Designing a minibinder against the phasin protein of Spirosoma endophyticum

Target sequence: MDTTLNSIHMKNVRVGNHPFMDQSLIAKINSANVALQQLQPINGPTALIVSYVQIKTFCLDLLQANPDNPSFIQAFDMLNEANWKIASPMLDFYESKRVKSYQEAFSQLKATTQAAVTVLTQ

Starting binder: MADYKKILDSFSDKGKDQLIEFASSLIKKLIERLKKDKARREKLKKLFKEAENVKDLHEKAERFLEVLEEADEDFLKELQ

The two are predicted to dock like this:
Amino acid sequence: MDTTLNSIHMKNVRVGNHPFMDQSLIAKINSANVALQQLQPINGPTALIVSYVQIKTFCLDLLQANPDNPSFIQAFDMLNEANWKIASPMLDFYESKRVKSYQEAFSQLKATTQAAVTVLTQ
Amino acid sequence: MADYKKILDSFSDKGKDQLIEFASSLIKKLIERLKKDKARREKLKKLFKEAENVKDLHEKAERFLEVLEEADEDFLKELQ
């Protein structure tokens, strides 16, 4: 009984039991992702980093409130693994002016973020 | 374009710490790699040191983002 309730609370019922907190975070994540997807390479890597860290932090807050939720674990892991995907091409761009590598990394981080948000809300 | 003060209001302390850590690491690496542009390297070093000395977490995060944007400016000209 208690184990089943705890499991449900941490997976599905937690969203239902604390609707304004989890739904508020999910709404913030969706809104931040819409803004991130509108960014282009000309906006610069700083703008992308800010949006990416914001989304990752909201995902971490969801995970900490629901530590056994597999979708939240997977979404955060996807975002956390992507952490250096933009940094390495940025450094290469600064040194060698390889514009194409930066543009590809920018697009890849946007795509990874969208994929993580999709996983999060399944 | 970037209203970092407003955006940072939605960050938790944990998020500001993560942002500062990421920005700090990237700026240090940029400074190390800008050996051929001494004036720019010294400007970034000065801005980085000033940001490190900020005590307020919100202001510190904002300051590090400003240093990152300064580092971006010359490189963004290459995209145009």

All structures and effects on binding described here are computational judgments drawn from predicted interfaces, not measurements.

Q: In the binder's fourth helix, Leu68 and Glu69 both rest against target Thr46. What follows from Leu68 to Tyr with Glu69 to Leu?

A: The design underperforms badly in silico, so the starting binder remains the incumbent, the best so far. Leu69 keeps the contact, but Tyr68 hardly reaches Thr46. Its ring may fit poorly, though either edit could be responsible.

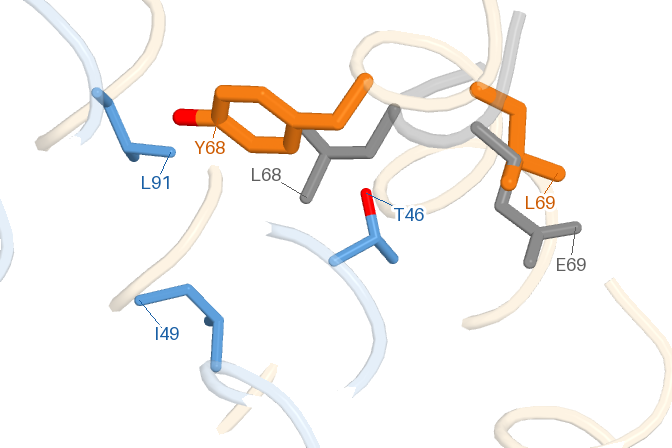
Leu68 to Tyr and Glu69 to Leu near Thr46, with old side chains gray, new ones orange and target residues blue. Throughout, dashed lines are the polar contacts of just the one model drawn; some don't hold up in repeat predictions, and the text doesn't count them.

Q: Binder Leu19, in helix 2, touches target Val53, while Leu79, in helix 4, meets target Ile42, Val99 and Tyr102. How do Leu19 to Asn and Leu79 to Trp fare?

A: The pair is predicted to be deleterious and is dropped. Asn19 still meets Val53, and Trp79 loses Tyr102. Polarity against valine or excess bulk at 79 could explain it.

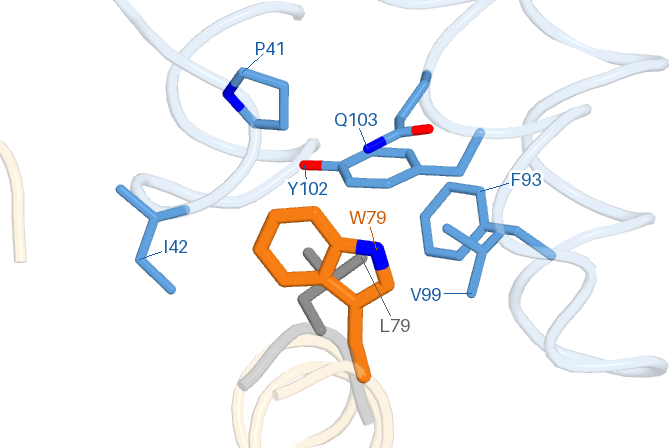
Leu79 to Trp beside target Ile42, Val99 and Tyr102.

Q: Phe11, in a binder loop, covers target Val50, Val53 and Gln54. What does Phe11 to Lys do?

A: The modelled interaction gets much weaker, and Phe11 stays. Lysine only grazes Val50 and Gln54, suggesting that a flexible, charged chain cannot replace a ring on this largely nonpolar patch.

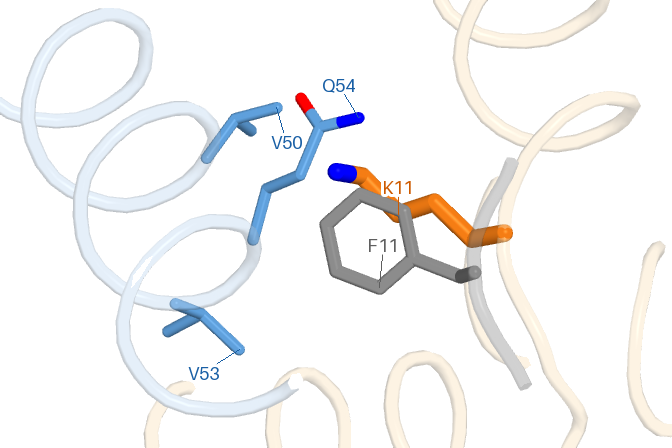
Phe11 to Lys beside target Val50, Val53 and Gln54.

Q: Binder loop residue Ser12 brushes target Thr57 and Asp61, and Ala71, in helix 4, brushes target Tyr94. What about Ser12 to Tyr with Ala71 to Gly?

A: The edits are expected to reduce affinity sharply and are discarded. The binder cannot be placed reliably, so contacts offer no explanation. Tyrosine might crowd the loop, or glycine loosen the helix.

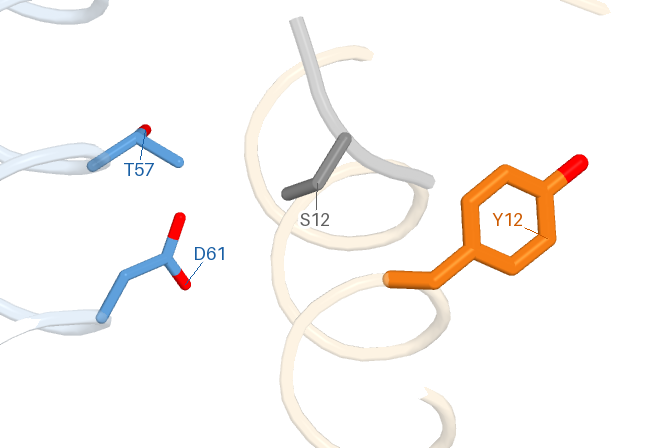
Ser12 to Tyr near target Thr57 and Asp61, overlaid on the earlier design's pose.

Q: Binder Phe75, in helix 4, lies against target Phe93 and Tyr94. What is the effect of Phe75 to Leu?

A: This design outperforms in silico and becomes the incumbent. Leu75 keeps Phe93 and trades Tyr94 for Pro45, Val99 and Tyr102, while binder Leu34 and Arg40 reach Tyr94. The smaller side chain probably settles better into this hydrophobic pocket.

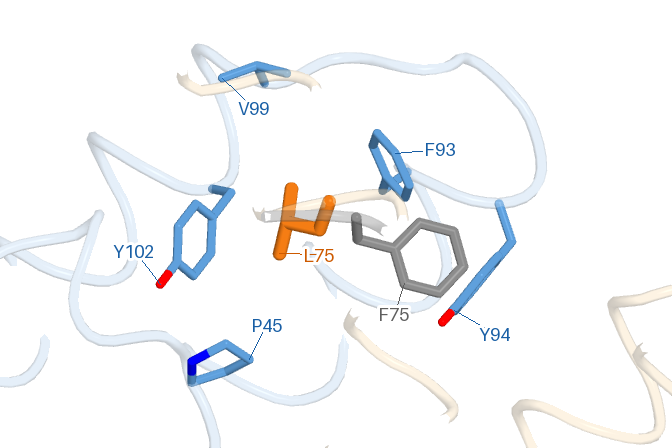
Phe75 to Leu among target Pro45, Phe93, Tyr94, Val99 and Tyr102.

Q: In binder helix 2, Leu19 contacts target Val50 and Val53, and Leu26 contacts target Ala87 and Met90. How does Leu19 to Val with Leu26 to Lys turn out?

A: It is predicted to be strongly deleterious, and both leucines stay. No trustworthy binding arrangement emerges. Charge on a nonpolar surface is a plausible cause, but the shortening at 19 may also matter.

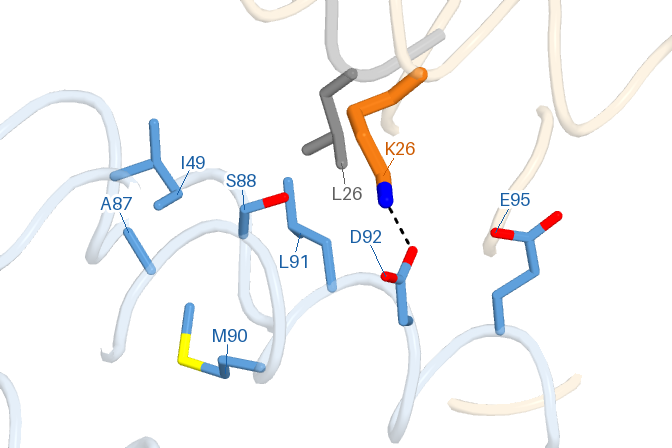
Leu26 to Lys near target Ala87, Met90 and Leu91.

Q: Binder Tyr4, in helix 1, touches target Thr46 and Val50. Asp72, in helix 4, sits against target Pro45 and hydrogen bonds to Thr46. What comes of Tyr4 to Ala with Asp72 to Thr?

A: The modelled interaction gets stronger, giving a new incumbent. Ala4 makes little contact, and Thr72 keeps Pro45 without the hydrogen bond. Lost contacts do not explain a gain; removing a partly buried charge might, though this design cannot separate the edits.

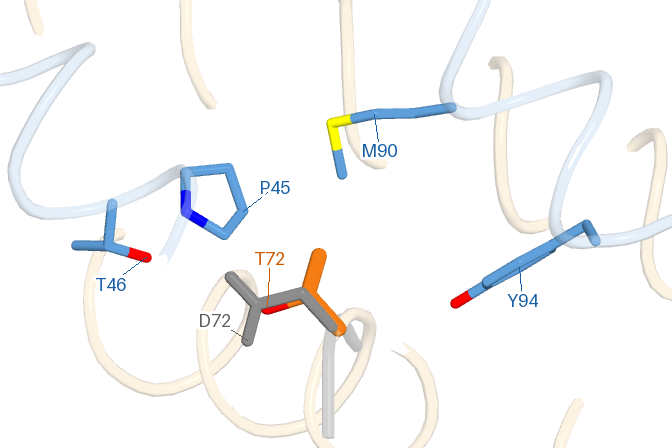
Asp72 to Thr beside target Pro45 and Thr46.

Q: Binder Phe22, in helix 2, leans on target Ile49 and Asn83. What happens with Phe22 to Leu?

A: The edit is predicted to be neutral, so the incumbent stands. Leu22 keeps Ile49 and exchanges Asn83 for Tyr52. Either hydrophobic side chain seems adequate.

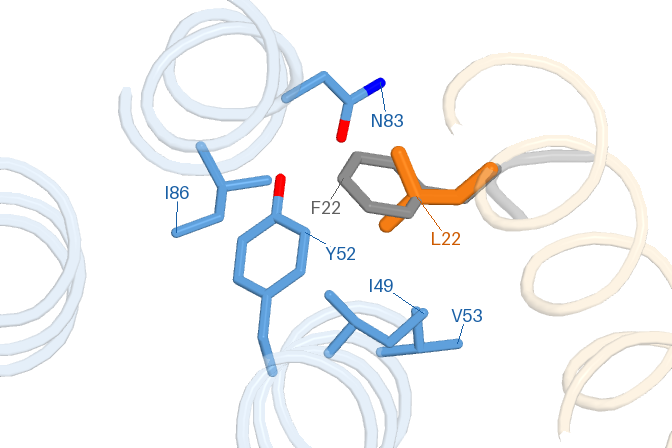
Phe22 to Leu near target Ile49, Tyr52 and Asn83.

Q: In binder helix 4, Thr72 touches target Pro45, and Leu75 touches target Phe93, Val99 and Tyr102. What if Thr72 to Asp and Leu75 to Phe restore the original residues?

A: The design underperforms in silico and is set aside. Asp72 hydrogen bonds to Thr46 and Tyr94, while Phe75 gains Pro45 and Tyr94 but loses Val99. This agrees with the earlier preference for Leu75, leaving aspartate's share unclear.

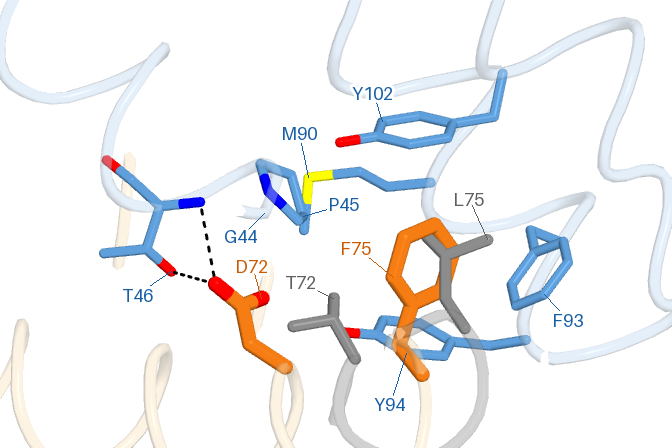
Leu75 to Phe and Thr72 to Asp near target Pro45, Thr46, Phe93 and Tyr94.

Q: In binder helix 2, Gln18 skims target Val53, Lys56 and Thr57, and Leu30 meets target Leu91 and Tyr94. How do Gln18 to Arg and Leu30 to Val compare?

A: Predicted affinity is about unchanged, and neither edit is kept. Arg18 reaches target Leu60, while Val30 retains Tyr94 but loses Leu91. These changes may offset each other, or both may be minor.

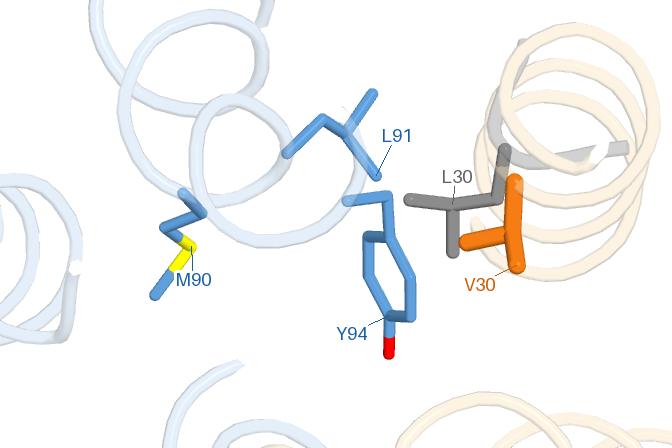
Leu30 to Val near target Leu91 and Tyr94.

Q: Binder Leu75 nestles among target Phe93, Val99 and Tyr102, and neighboring Leu76 rests on target loop residue Gly44. What results from Leu75 to Ile with Leu76 to His?

A: A large loss of affinity is expected, so the incumbent holds. Ile75 leaves its former partners for Tyr94, and His76 only skirts Gly44. Isoleucine's branching near the backbone may misfit the pocket, or histidine may be too polar.

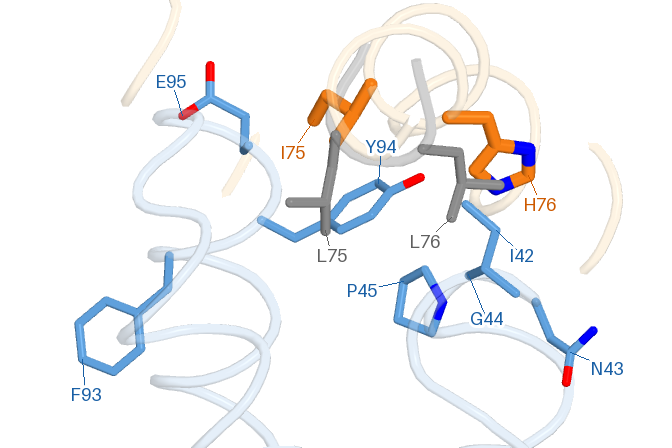
Leu75 to Ile and Leu76 to His near target Gly44, Phe93 and Tyr94.

Q: Binder Leu65, in helix 4, contacts target Thr46 and Val50. What does Leu65 to Asp bring?

A: The modelled interaction weakens greatly, and leucine is retained. Asp65 scarcely meets either residue, probably because a short, charged side chain favors water over this surface.

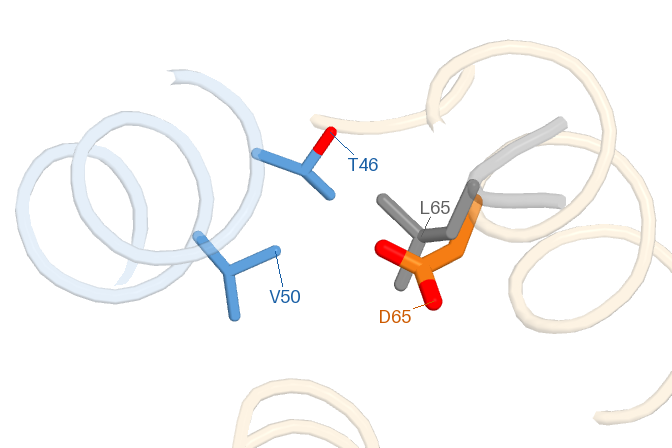
Leu65 to Asp beside target Thr46 and Val50.

Q: Binder Leu26, in helix 2, now only grazes target Ile49 and Ala87, while Leu76 lies on target Gly44. How do Leu26 to Phe and Leu76 to Ile perform?

A: Together they are predicted to be beneficial, and this becomes the incumbent. Phe26 spans Ile49, Trp84, Met90 and Leu91, Ile76 keeps Gly44, and binder Arg33 gains a hydrogen bond to Leu91's backbone. The ring plausibly fills spare space, although Ile76 may contribute.

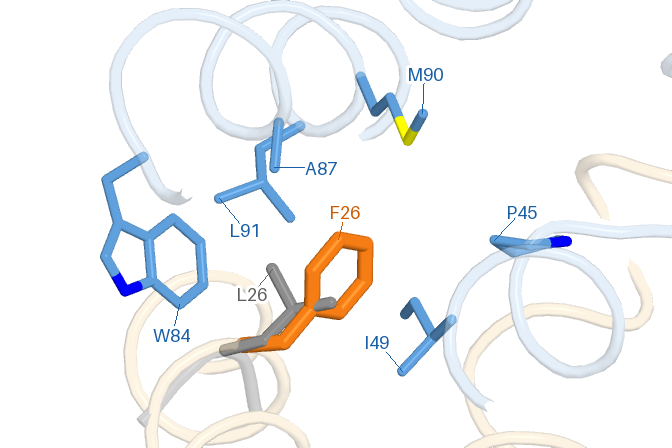
Leu26 to Phe among target Ile49, Trp84, Met90 and Leu91.

Q: Binder Thr72 still sits against target Pro45. What does Thr72 to Asp do alone?

A: It underperforms by a wide margin in silico, so Thr72 stays. Asp72 keeps Pro45 and hydrogen bonds to Thr46's side chain and backbone, but binder Leu19 loses Val50 and Phe26 loses Ile49. Those bonds may not repay stripping water from a carboxylate and disturbing the packing elsewhere.

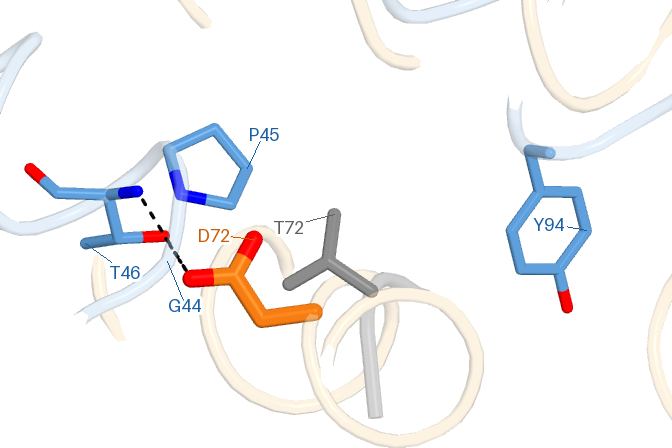
Thr72 to Asp beside target Pro45 and Thr46.

Q: Binder Asp74, in helix 4, touches target Phe93 and forms a salt bridge with target Lys97. What about Asp74 to Leu?

A: The edit is expected to reduce affinity and is not adopted. Leu74 moves to Tyr94, and binder Phe26 loses Ile49 and Leu91. Giving up the charge pair likely costs more than the new hydrophobic contact returns.

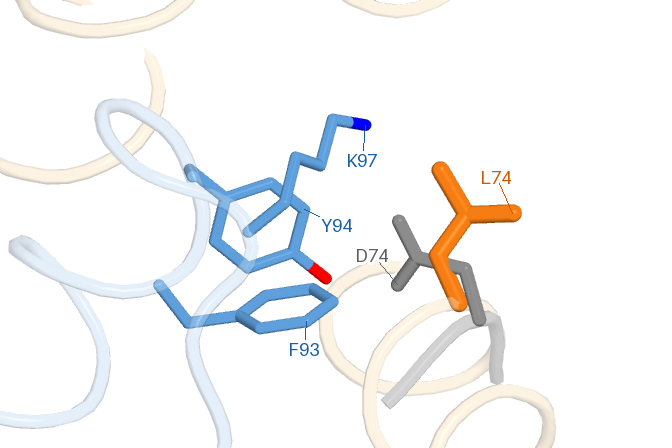
Asp74 to Leu near target Phe93, Tyr94 and Lys97.

Q: Binder Phe26 lies among target Ile49, Trp84, Met90 and Leu91. How does Phe26 to Val fare?

A: The modelled interaction gets weaker, and Phe26 remains. Valine makes only glancing contacts, and the salt bridge from binder Asp74 to Lys97 disappears. This site appears to need a larger hydrophobe.

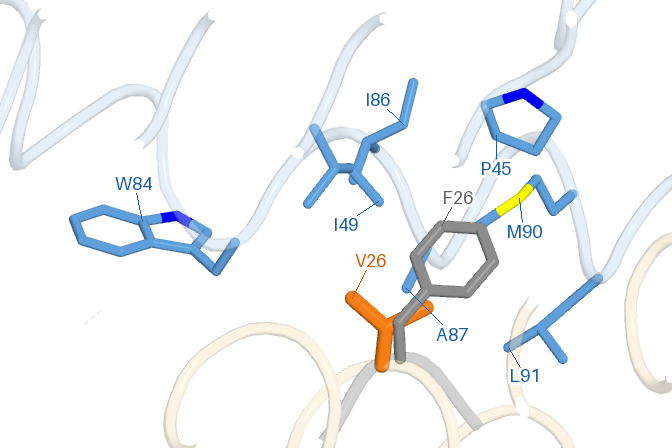
Phe26 to Val near target Ile49, Trp84, Met90 and Leu91.

The best design carries Tyr4 to Ala, Leu26 to Phe, Asp72 to Thr, Phe75 to Leu and Leu76 to Ile. It far outperforms the start in silico, with a confidently predicted interface.

Final binder: MADAKKILDSFSDKGKDQLIEFASSFIKKLIERLKKDKARREKLKKLFKEAENVKDLHEKAERFLEVLEEATEDLIKELQ

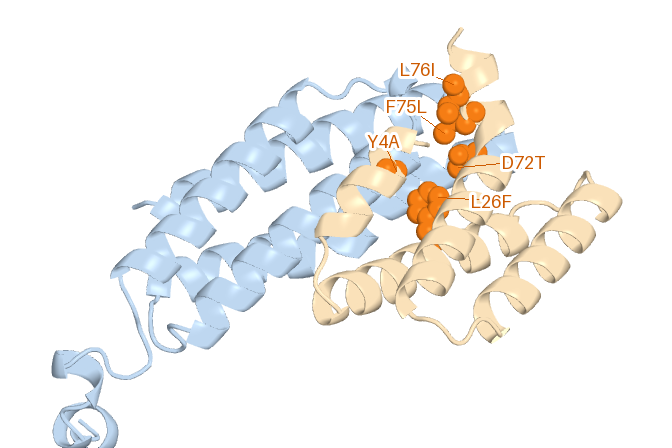
The final complex, target pale blue and binder pale orange, with side chains that differ from the start as orange spheres.

Against this target, the predictions favor hydrophobic side chains sized to each site. Binder Phe11 and Leu65 cover the area around target Val50. Phe26 suits the surface formed by target Ile49, Trp84, Met90 and Leu91, whereas leucine beats phenylalanine at 75, beside target Pro45, Phe93 and Tyr102. Position 22 accepts either. Leucines at binder 19, 68 and 79 look worth keeping, though they were only edited in pairs.

Among polar residues, the predictions favor uncharged Thr72 against target Pro45 and acidic Asp74 opposite target Lys97. They disfavor lysine at 11, aspartate at 65 or 72 and valine at 26, and extra hydrogen bonds at 72 do not make up for a poorer apparent fit.